# Side-chain swaps in a nanobody against a Brix domain-containing protein

The target was a Brix domain-containing protein from a Candidatus Hydrothermarchaeota archaeon.

Target sequence: MIVTTSRKPSQRTRSFCKRFARYIGAEYITRGKLSMKEILDMNSRIIYVTEFKGNPGRITIFDKGKEVLKINIKGVSLEYDKRKGYNRNRR

Starting nanobody, numbered sequentially along the chain: QVQLQESGGGLVQPGGSLRLSCAASGSNVIFINMGWYRQAPGKQREQVATINIFLSTNYADSVKGRFTISRDNAKNTVYLQMNSLKPEDTAVYYCNAVALFRTGDFSNSWGQGTQVTVSS

Co-folded model of the target and the binder:
Amino acid sequence: MIVTTSRKPSQRTRSFCKRFARYIGAEYITRGKLSMKEILDMNSRIIYVTEFKGNPGRITIFDKGKEVLKINIKGVSLEYDKRKGYNRNRR
Amino acid sequence: QVQLQESGGGLVQPGGSLRLSCAASGSNVIFINMGWYRQAPGKQREQVATINIFLSTNYADSVKGRFTISRDNAKNTVYLQMNSLKPEDTAVYYCNAVALFRTGDFSNSWGQGTQVTVSS
């Protein structure tokens, strides 16, 4: 599981991604000059963080090259769909 | 602020079972990792089991096959099912939760602890 960013991330976004990666047990990879194709080929699960006004704004999960989850963390859309990550008992 | 409410500890005979629960709450937060740690008298606190928001788990070697961590994302509650309990499992068990706030800030919070005692 790898965490990376959009290109030219702010220091705030880089710091956020390193902390996020540590907390969930993922590896942080510096975006640098890597293409999106190169990133998606590095690991079966990619956590991609994009910015809003120089701050972390959205976390997108790719599994085997397909987008499977999106979390908005800017003030208007902080919530995520909790049910996608949970198998509920029948009651 | 984040609040953690633990329950389910107690006294049990060797070979018995217990289920710990920890409900996490807070305004405008997502709990990206939750878990259980334990500390026996005179020892350092150690990780027992963790589960992240993607339901990926990690277990201490000493509890693999006996303990199961699970998570109800709708209730922000983590559970530890402890089977085949041994005297060496005796400790205070602490719930841990890592929250992501809408500001992009993280917090790492601990419960008050619940005693588990395994004794004949």

All structures and all effects described here, whether gains, losses or ties, were computed rather than measured.

## 1. N33W/F54V/F101M

In the starting binder, Asn33 (CDR1) lay against target Tyr23 and hydrogen-bonded to its backbone. Binder Phe54 (CDR2) contacted target Ile24, Ile47 and Ile61, while Phe101 (CDR3) had no stable partner. The variant was computed to be strongly unfavorable. No reliable pose emerged, so the responsible swap could not be identified.

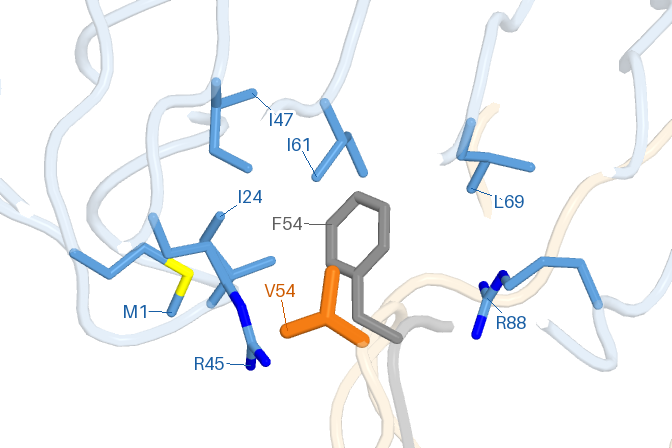
F54V near target Ile24, Ile47 and Ile61, with the old side chain gray, the new one orange and target residues blue. The close-ups each come from a single predicted structure, whose polar contacts are dashed; only those that persist from model to model count as bonds in the text.

## 2. N33Y/R102G

These swaps replaced binder Asn33, the partner of target Tyr23, and CDR3 Arg102, which grazed target Ile73 and Lys74. The computed effect was unfavorable. Binder Tyr33 only brushed Tyr23, without the hydrogen bond, and Gly102 remained peripheral. As the pose moved, binder Ile30 gained target Ile71, but Ile32 lost target Ile24 and Ile53 lost target Tyr80. The ring may have fitted poorly where the small amide had been.

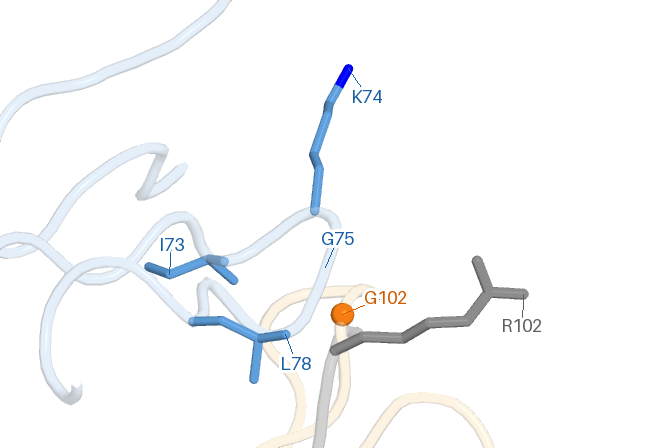
R102G beside target Ile73, Lys74 and Gly75.

## 3. N33F/N52M/R102Y

Binder Asn33 and Asn52 (CDR2) hydrogen-bonded to the backbone of target Tyr23 and Ile24, respectively, and Arg102 lightly touched target Ile73 and Lys74. Replacing all three was computed to be highly unfavorable, and the binder could not be placed with confidence. Neither phenylalanine nor methionine has a side-chain donor for those bonds, which may have contributed.

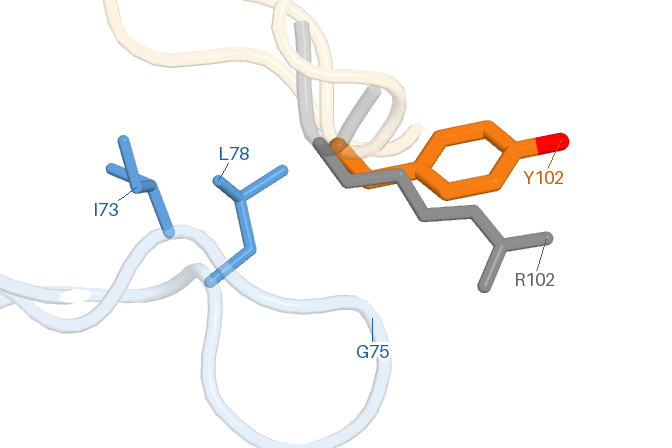
R102Y near target Ile73, Gly75 and Leu78, with the variant laid onto the parent's pose.

## 4. F54G/L55G/F101G

Glycine replaced binder Phe54, which rested on target Ile24, Ile47 and Ile61, along with Leu55, which skimmed target Tyr86, and the unengaged Phe101. This variant was computed to be unfavorable. The backbone of binder Gly54 hydrogen-bonded to target Arg45, Gly55 grazed that residue, and Gly101 stayed free. In a shifted pose, the binder gained contacts with target Met1 and Ile71, but its Ile32 left target Tyr23 and its Ile53 left target Tyr80. Lost hydrophobic packing and looser loops were plausible causes.

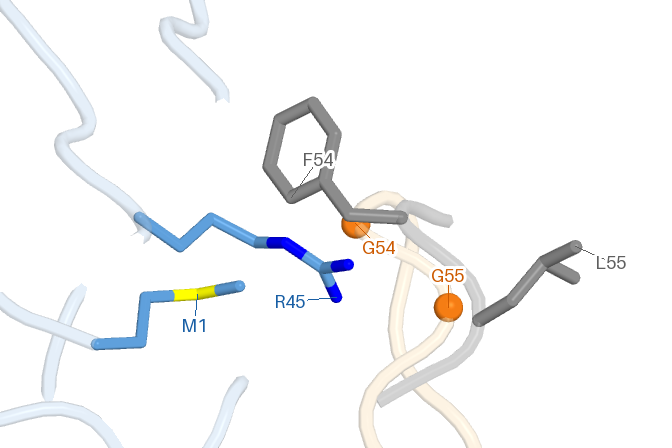
F54G/L55G near target Met1 and Arg45, with the parent laid onto the new pose.

## 5. V29P/N33G

Both swaps fell in CDR1, where Val29 brushed target Leu78 and Asn33 bonded to the backbone of target Tyr23. The pair was computed to be strongly unfavorable and gave no dependable pose. Glycine removed the bonding side chain and proline restricts the backbone, so either could have unsettled the loop.

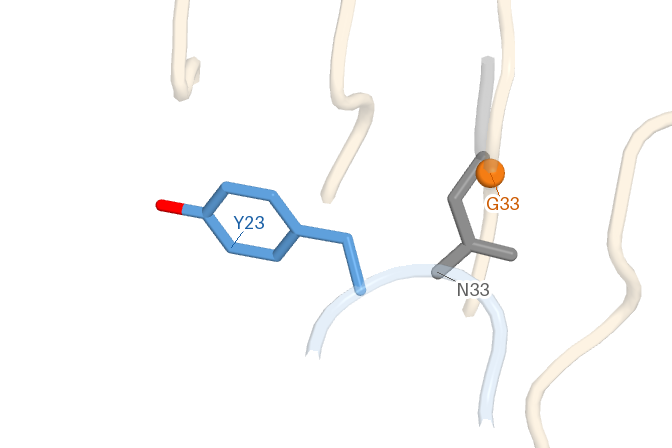
N33G beside target Tyr23.

## 6. L100P/R102K

In CDR3, Leu100 lay against target Phe16, and Arg102 made glancing contact with target Ile73 and Lys74. The swaps were computed to be unfavorable. Binder Pro100 touched target Phe16 and Ile59, Lys102 met target Gly75, and Asp105 formed a salt bridge with target Arg19. However, the pose changed, breaking the bond from binder Asn33 to target Tyr23 and separating binder Ile53 and Phe54 from target Tyr80 and Ile24, respectively. These losses apparently outweighed the gains.

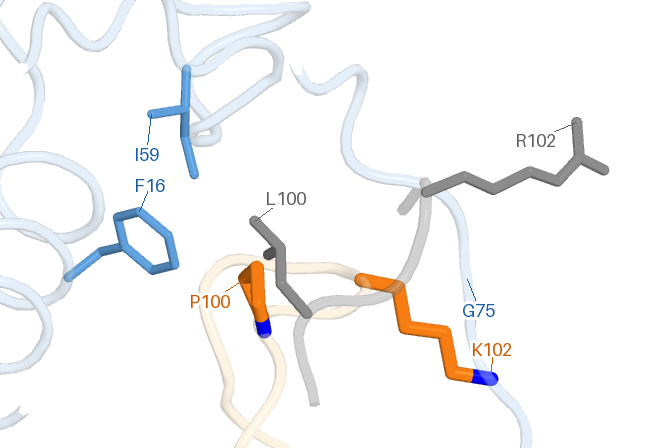
L100P/R102K near target Phe16, Ile59 and Gly75, with the parent laid onto the new pose.

## 7. N33R/N52S/G104L

Binder Asn33 and Asn52 bonded to the backbone of target Tyr23 and Ile24, while CDR3 Gly104 scarcely reached target Phe16. The combination was computed to be favorable and became the parent. Binder Arg33 kept both the packing and the hydrogen bond at Tyr23, and Ser52 still touched Ile24 without bonding to it. Binder Leu104 reached target Asn55, Pro56 and Ile73. Filling space that glycine had left empty probably helped, although no swap was tested alone.

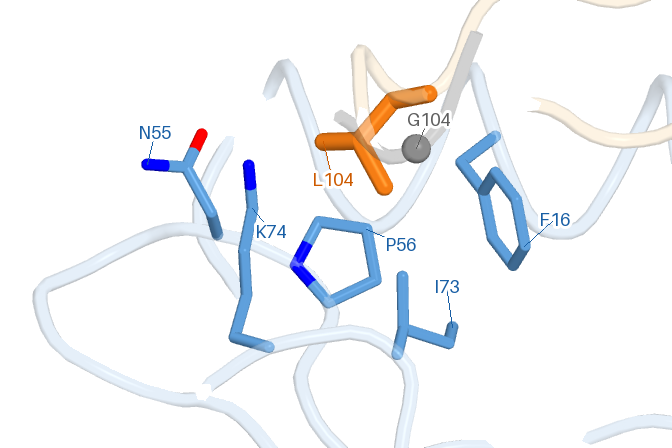
G104L among target Phe16, Asn55, Pro56 and Ile73.

## 8. L55F/V98S/F101L

In the new parent, Leu55 grazed target Tyr86 and Asn87, CDR3 Val98 leaned on target Tyr23, and Phe101 had no lasting contact. The result was computed to be unfavorable. Binder Phe55 spread across target Tyr86, Arg88 and Asn89, Ser98 stayed against Tyr23, and Leu101 remained free. Binder Asn108 also gained a hydrogen bond to Tyr23. The contacts did not explain the decline, though serine offers an aromatic ring less nonpolar surface than valine does.

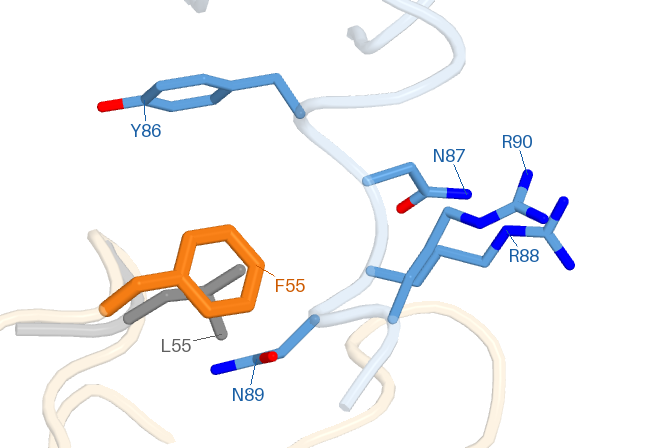
L55F alongside target Tyr86, Arg88 and Asn89.

## 9. V98M/L100W/F106Y

Three CDR3 side chains were enlarged: Val98 touched target Tyr23, Leu100 touched target Phe16, and Phe106 contacted both, along with target Arg19 and Phe20. Computation rated the variant strongly unfavorable, with no trustworthy pose. The added bulk may have overcrowded this helical face of the target.

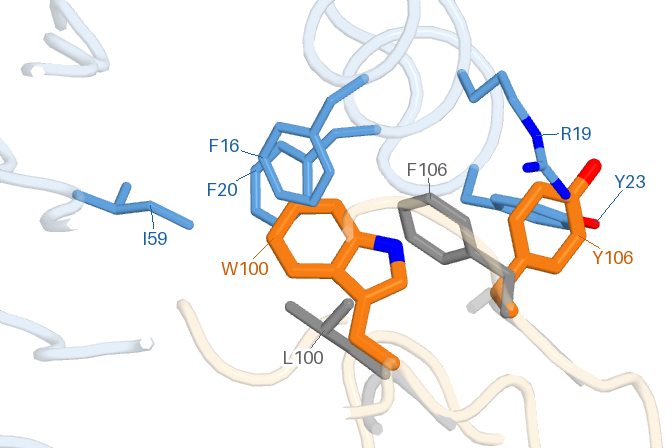
L100W/F106Y near target Phe16, Arg19, Phe20 and Tyr23, with the variant laid onto the parent's pose.

## 10. F54Y/L104D

The parent's Phe54 sat among target Phe20, Ile24, Ile47, Ile61 and Leu69, with a backbone hydrogen bond to target Arg45. Its Leu104 contacted target Asn55, Pro56 and Ile73. The two swaps were computed to be unfavorable. Binder Tyr54 lost its predecessor's contacts and met target Val68 instead, while Asp104 touched target Phe16 and Pro56. A hydroxyl and a carboxylate were probably poor matches for these largely nonpolar sites.

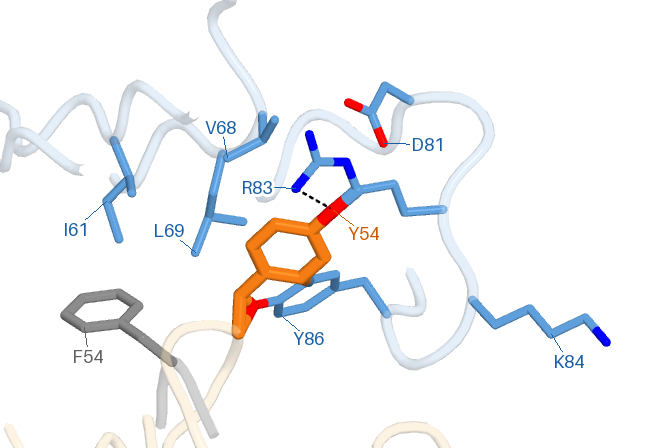
F54Y near target Ile61, Val68 and Leu69.

## 11. F101E/L104V

Binder Phe101 lacked a steady partner, whereas Leu104 rested on target Asn55, Pro56 and Ile73. The computed effect was about neutral, and the parent was retained. Binder Glu101 brushed target Ile73 and Val76, Val104 contacted target Phe16, Pro56 and Ile73, and Ser56 gained a bond to the backbone of target Ile24. This suggested that a smaller hydrophobe could serve at binder position 104 and that position 101 tolerated charge.

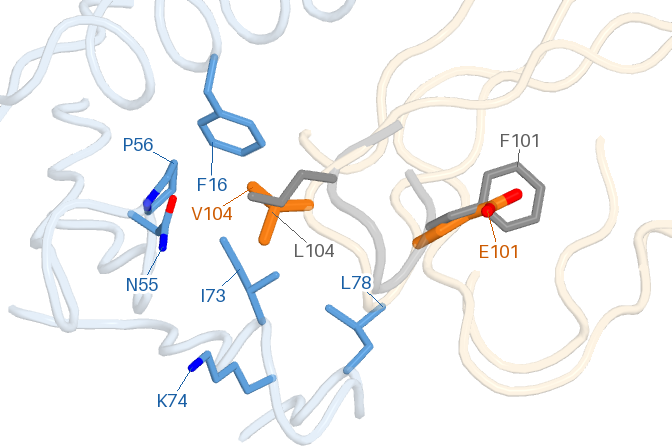
F101E/L104V near target Phe16, Pro56 and Ile73.

## 12. I30Y/I53Q

Binder Ile30 (CDR1) lay across target Ile71, Leu78 and Tyr80, and Ile53 (CDR2) also touched Tyr80. Swapping both was computed to be highly unfavorable. The binder moved, with its Tyr30 keeping only Ile71 and its Gln53 just grazing target Leu69 and Ile71. These hydrophobic strand residues seemed to suit compact aliphatic partners better than a large ring and a polar amide.

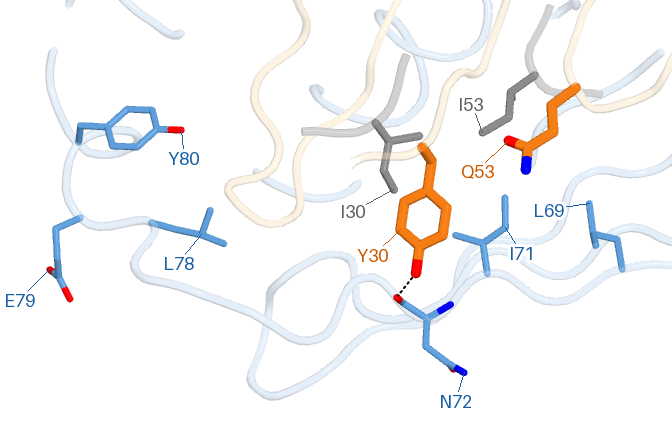
I30Y/I53Q near target Leu69, Ile71, Leu78 and Tyr80.

## 13. I30L/S52R

This variant altered binder Ile30, which contacted target Ile71, Leu78 and Tyr80, and Ser52, which touched target Ile24. It was computed to be strongly unfavorable. Binder Arg52 bonded to the Ile24 backbone and Arg102 met target Lys74, but the pose shifted and Leu30 retained only Ile71. Either leucine's different branching or arginine's bulk could have displaced the binder.

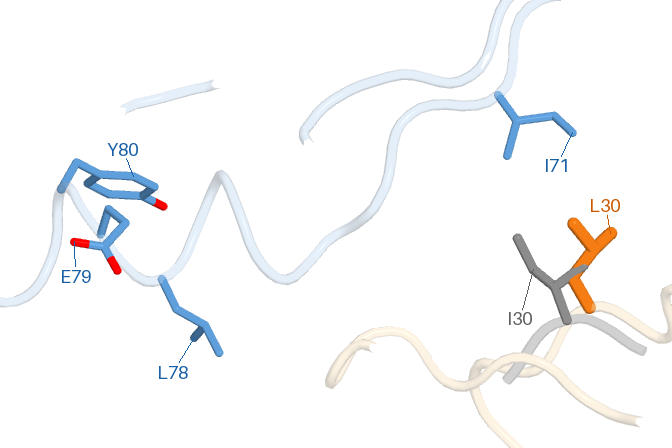
I30L beside target Ile71, Leu78 and Tyr80.

## 14. F54V/L55V/F106L

Binder Phe54 occupied the hydrophobic patch around target Ile24 and Ile61, Leu55 skimmed target Tyr86 and Asn87, and Phe106 contacted target Phe16, Arg19, Phe20 and Tyr23. Shrinking all three was computed to be unfavorable. Binder Val54 touched target Arg45, Ile61 and Leu69 without the backbone bond to Arg45, Val55 grazed Tyr86, and Leu106 lost Phe16. Reduced packing in both loops may have been responsible.

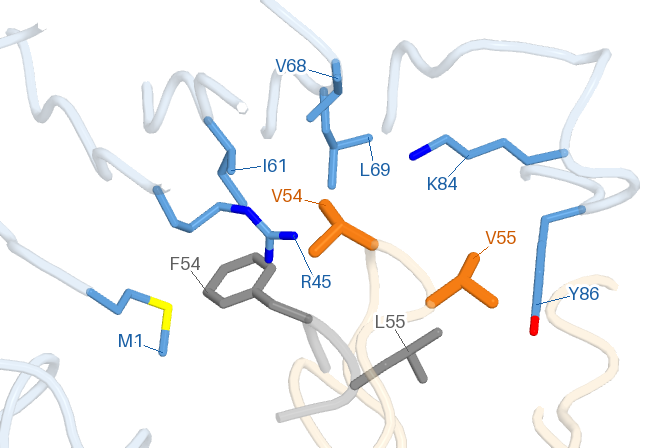
F54V/L55V near target Arg45, Ile61, Leu69 and Tyr86.

## 15. F54M/L55T/F106Q

The same binder residues were replaced: Phe54 by target Ile24 and Ile61, Leu55 near target Tyr86, and Phe106 against target Phe16, Arg19, Phe20 and Tyr23. The computed outcome was strongly unfavorable. Binder Met54 kept much of its patch and Thr55 disengaged, while Gln106 traded its packing for a hydrogen bond to Arg19. In the altered pose, binder Ile30 moved onto target Phe16, Phe20 and Ile73, Val98 lost Tyr23, and Leu104 lost target Pro56 and Ile73. A polar residue facing the aromatic cluster probably loosened CDR3.

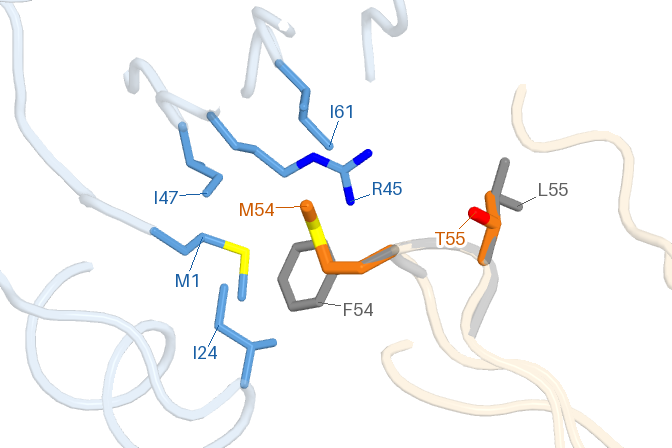
F54M/L55T near target Ile24, Arg45, Ile47 and Ile61, with the parent laid onto the new pose.

## 16. I32V/F54V

Binder Ile32 (CDR1) touched target Phe20 and Tyr23. Binder Phe54 contacted target Phe20, Ile24, Ile47, Ile61 and Leu69 and bonded through its backbone to Arg45. The double valine variant was computed to be favorable and became the parent. Binder Val32 kept Phe20, and Val54 met target Met1 and Ile61 while preserving the Arg45 bond. Binder Leu55 settled against target Tyr86, Ser56 bonded to the backbone of target Ile24, and the Leu104 backbone bonded to target Arg19.

Smaller side chains may have let the loops seat more closely. Because F54V also appeared in unfavorable variants 1 and 14, its value may have depended on the accompanying swaps.

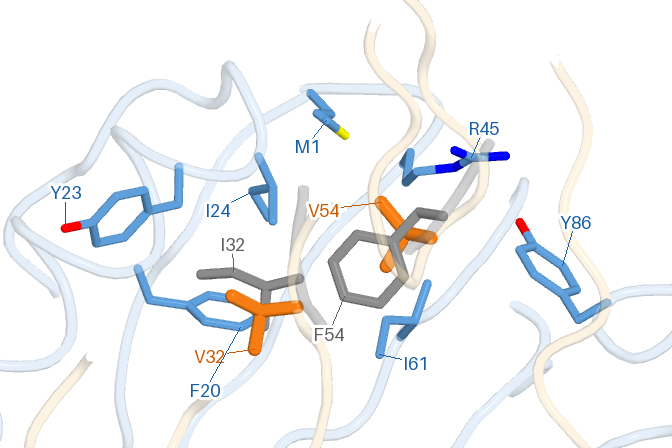
I32V/F54V near target Met1, Phe20, Tyr23, Arg45 and Ile61.

## 17. V29I/V32Q/R33F

In the parent's CDR1, Val29 brushed target Val76, Val32 rested on target Phe20, and Arg33 lay against target Tyr23. These swaps were computed to be highly unfavorable, and no credible pose was found. Glutamine may have suited Phe20 poorly, and an aromatic residue at binder position 33 again accompanied a decline.

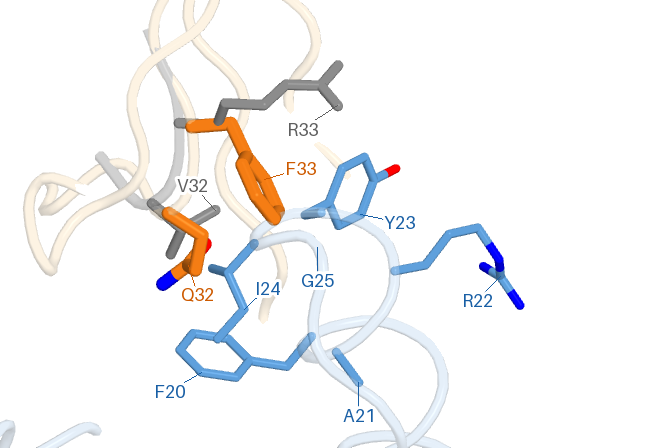
V32Q/R33F near target Phe20, Tyr23 and Ile24, with the variant laid onto the parent's pose.

## Final design and target preferences

Variant 16 was the best overall, carrying I32V/N33R/N52S/F54V/G104L relative to the start. Its interface was predicted with moderate confidence.

Final sequence: QVQLQESGGGLVQPGGSLRLSCAASGSNVIFVRMGWYRQAPGKQREQVATISIVLSTNYADSVKGRFTISRDNAKNTVYLQMNSLKPEDTAVYYCNAVALFRTLDFSNSWGQGTQVTVSS

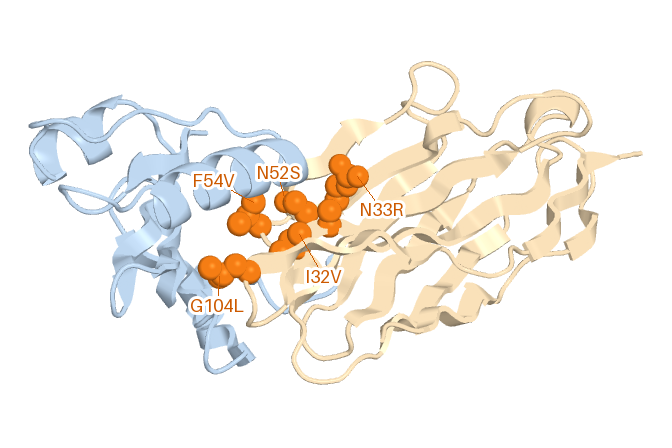
The final complex, with the target pale blue, the binder pale orange and side chains that differ from the start as orange spheres.

The predictions favored hydrophobic coverage of target Phe16, Phe20 and Tyr23, supplied by binder Phe106 with the aliphatic Val32, Val98 and Leu100. Beside Tyr23, they favored arginine at binder position 33, with the original asparagine also accommodated. Leucine or valine at binder position 104 suited the surface around target Pro56, and isoleucines at binder positions 30 and 53 suited the strand surface around target Ile71.

In CDR2, the preferred arrangement placed a small serine at position 52 against target Ile24 and a nonpolar residue at position 54 by target Ile61, with valine favored there alongside Val32. Hydrogen bonds from the binder's Val54 and Leu104 backbones and from its Ser56 supplemented this packing.

Since swaps were always combined, the features to avoid remained inferences: aromatics or glycine at binder position 33, long side chains at 52, polar groups at 53, 54 or 106, negative charge at 104, replacement of Ile30 or Phe106, and extra bulk against the target helix. New contacts did not compensate in the predictions when the binder shifted away from its established hydrophobic partners.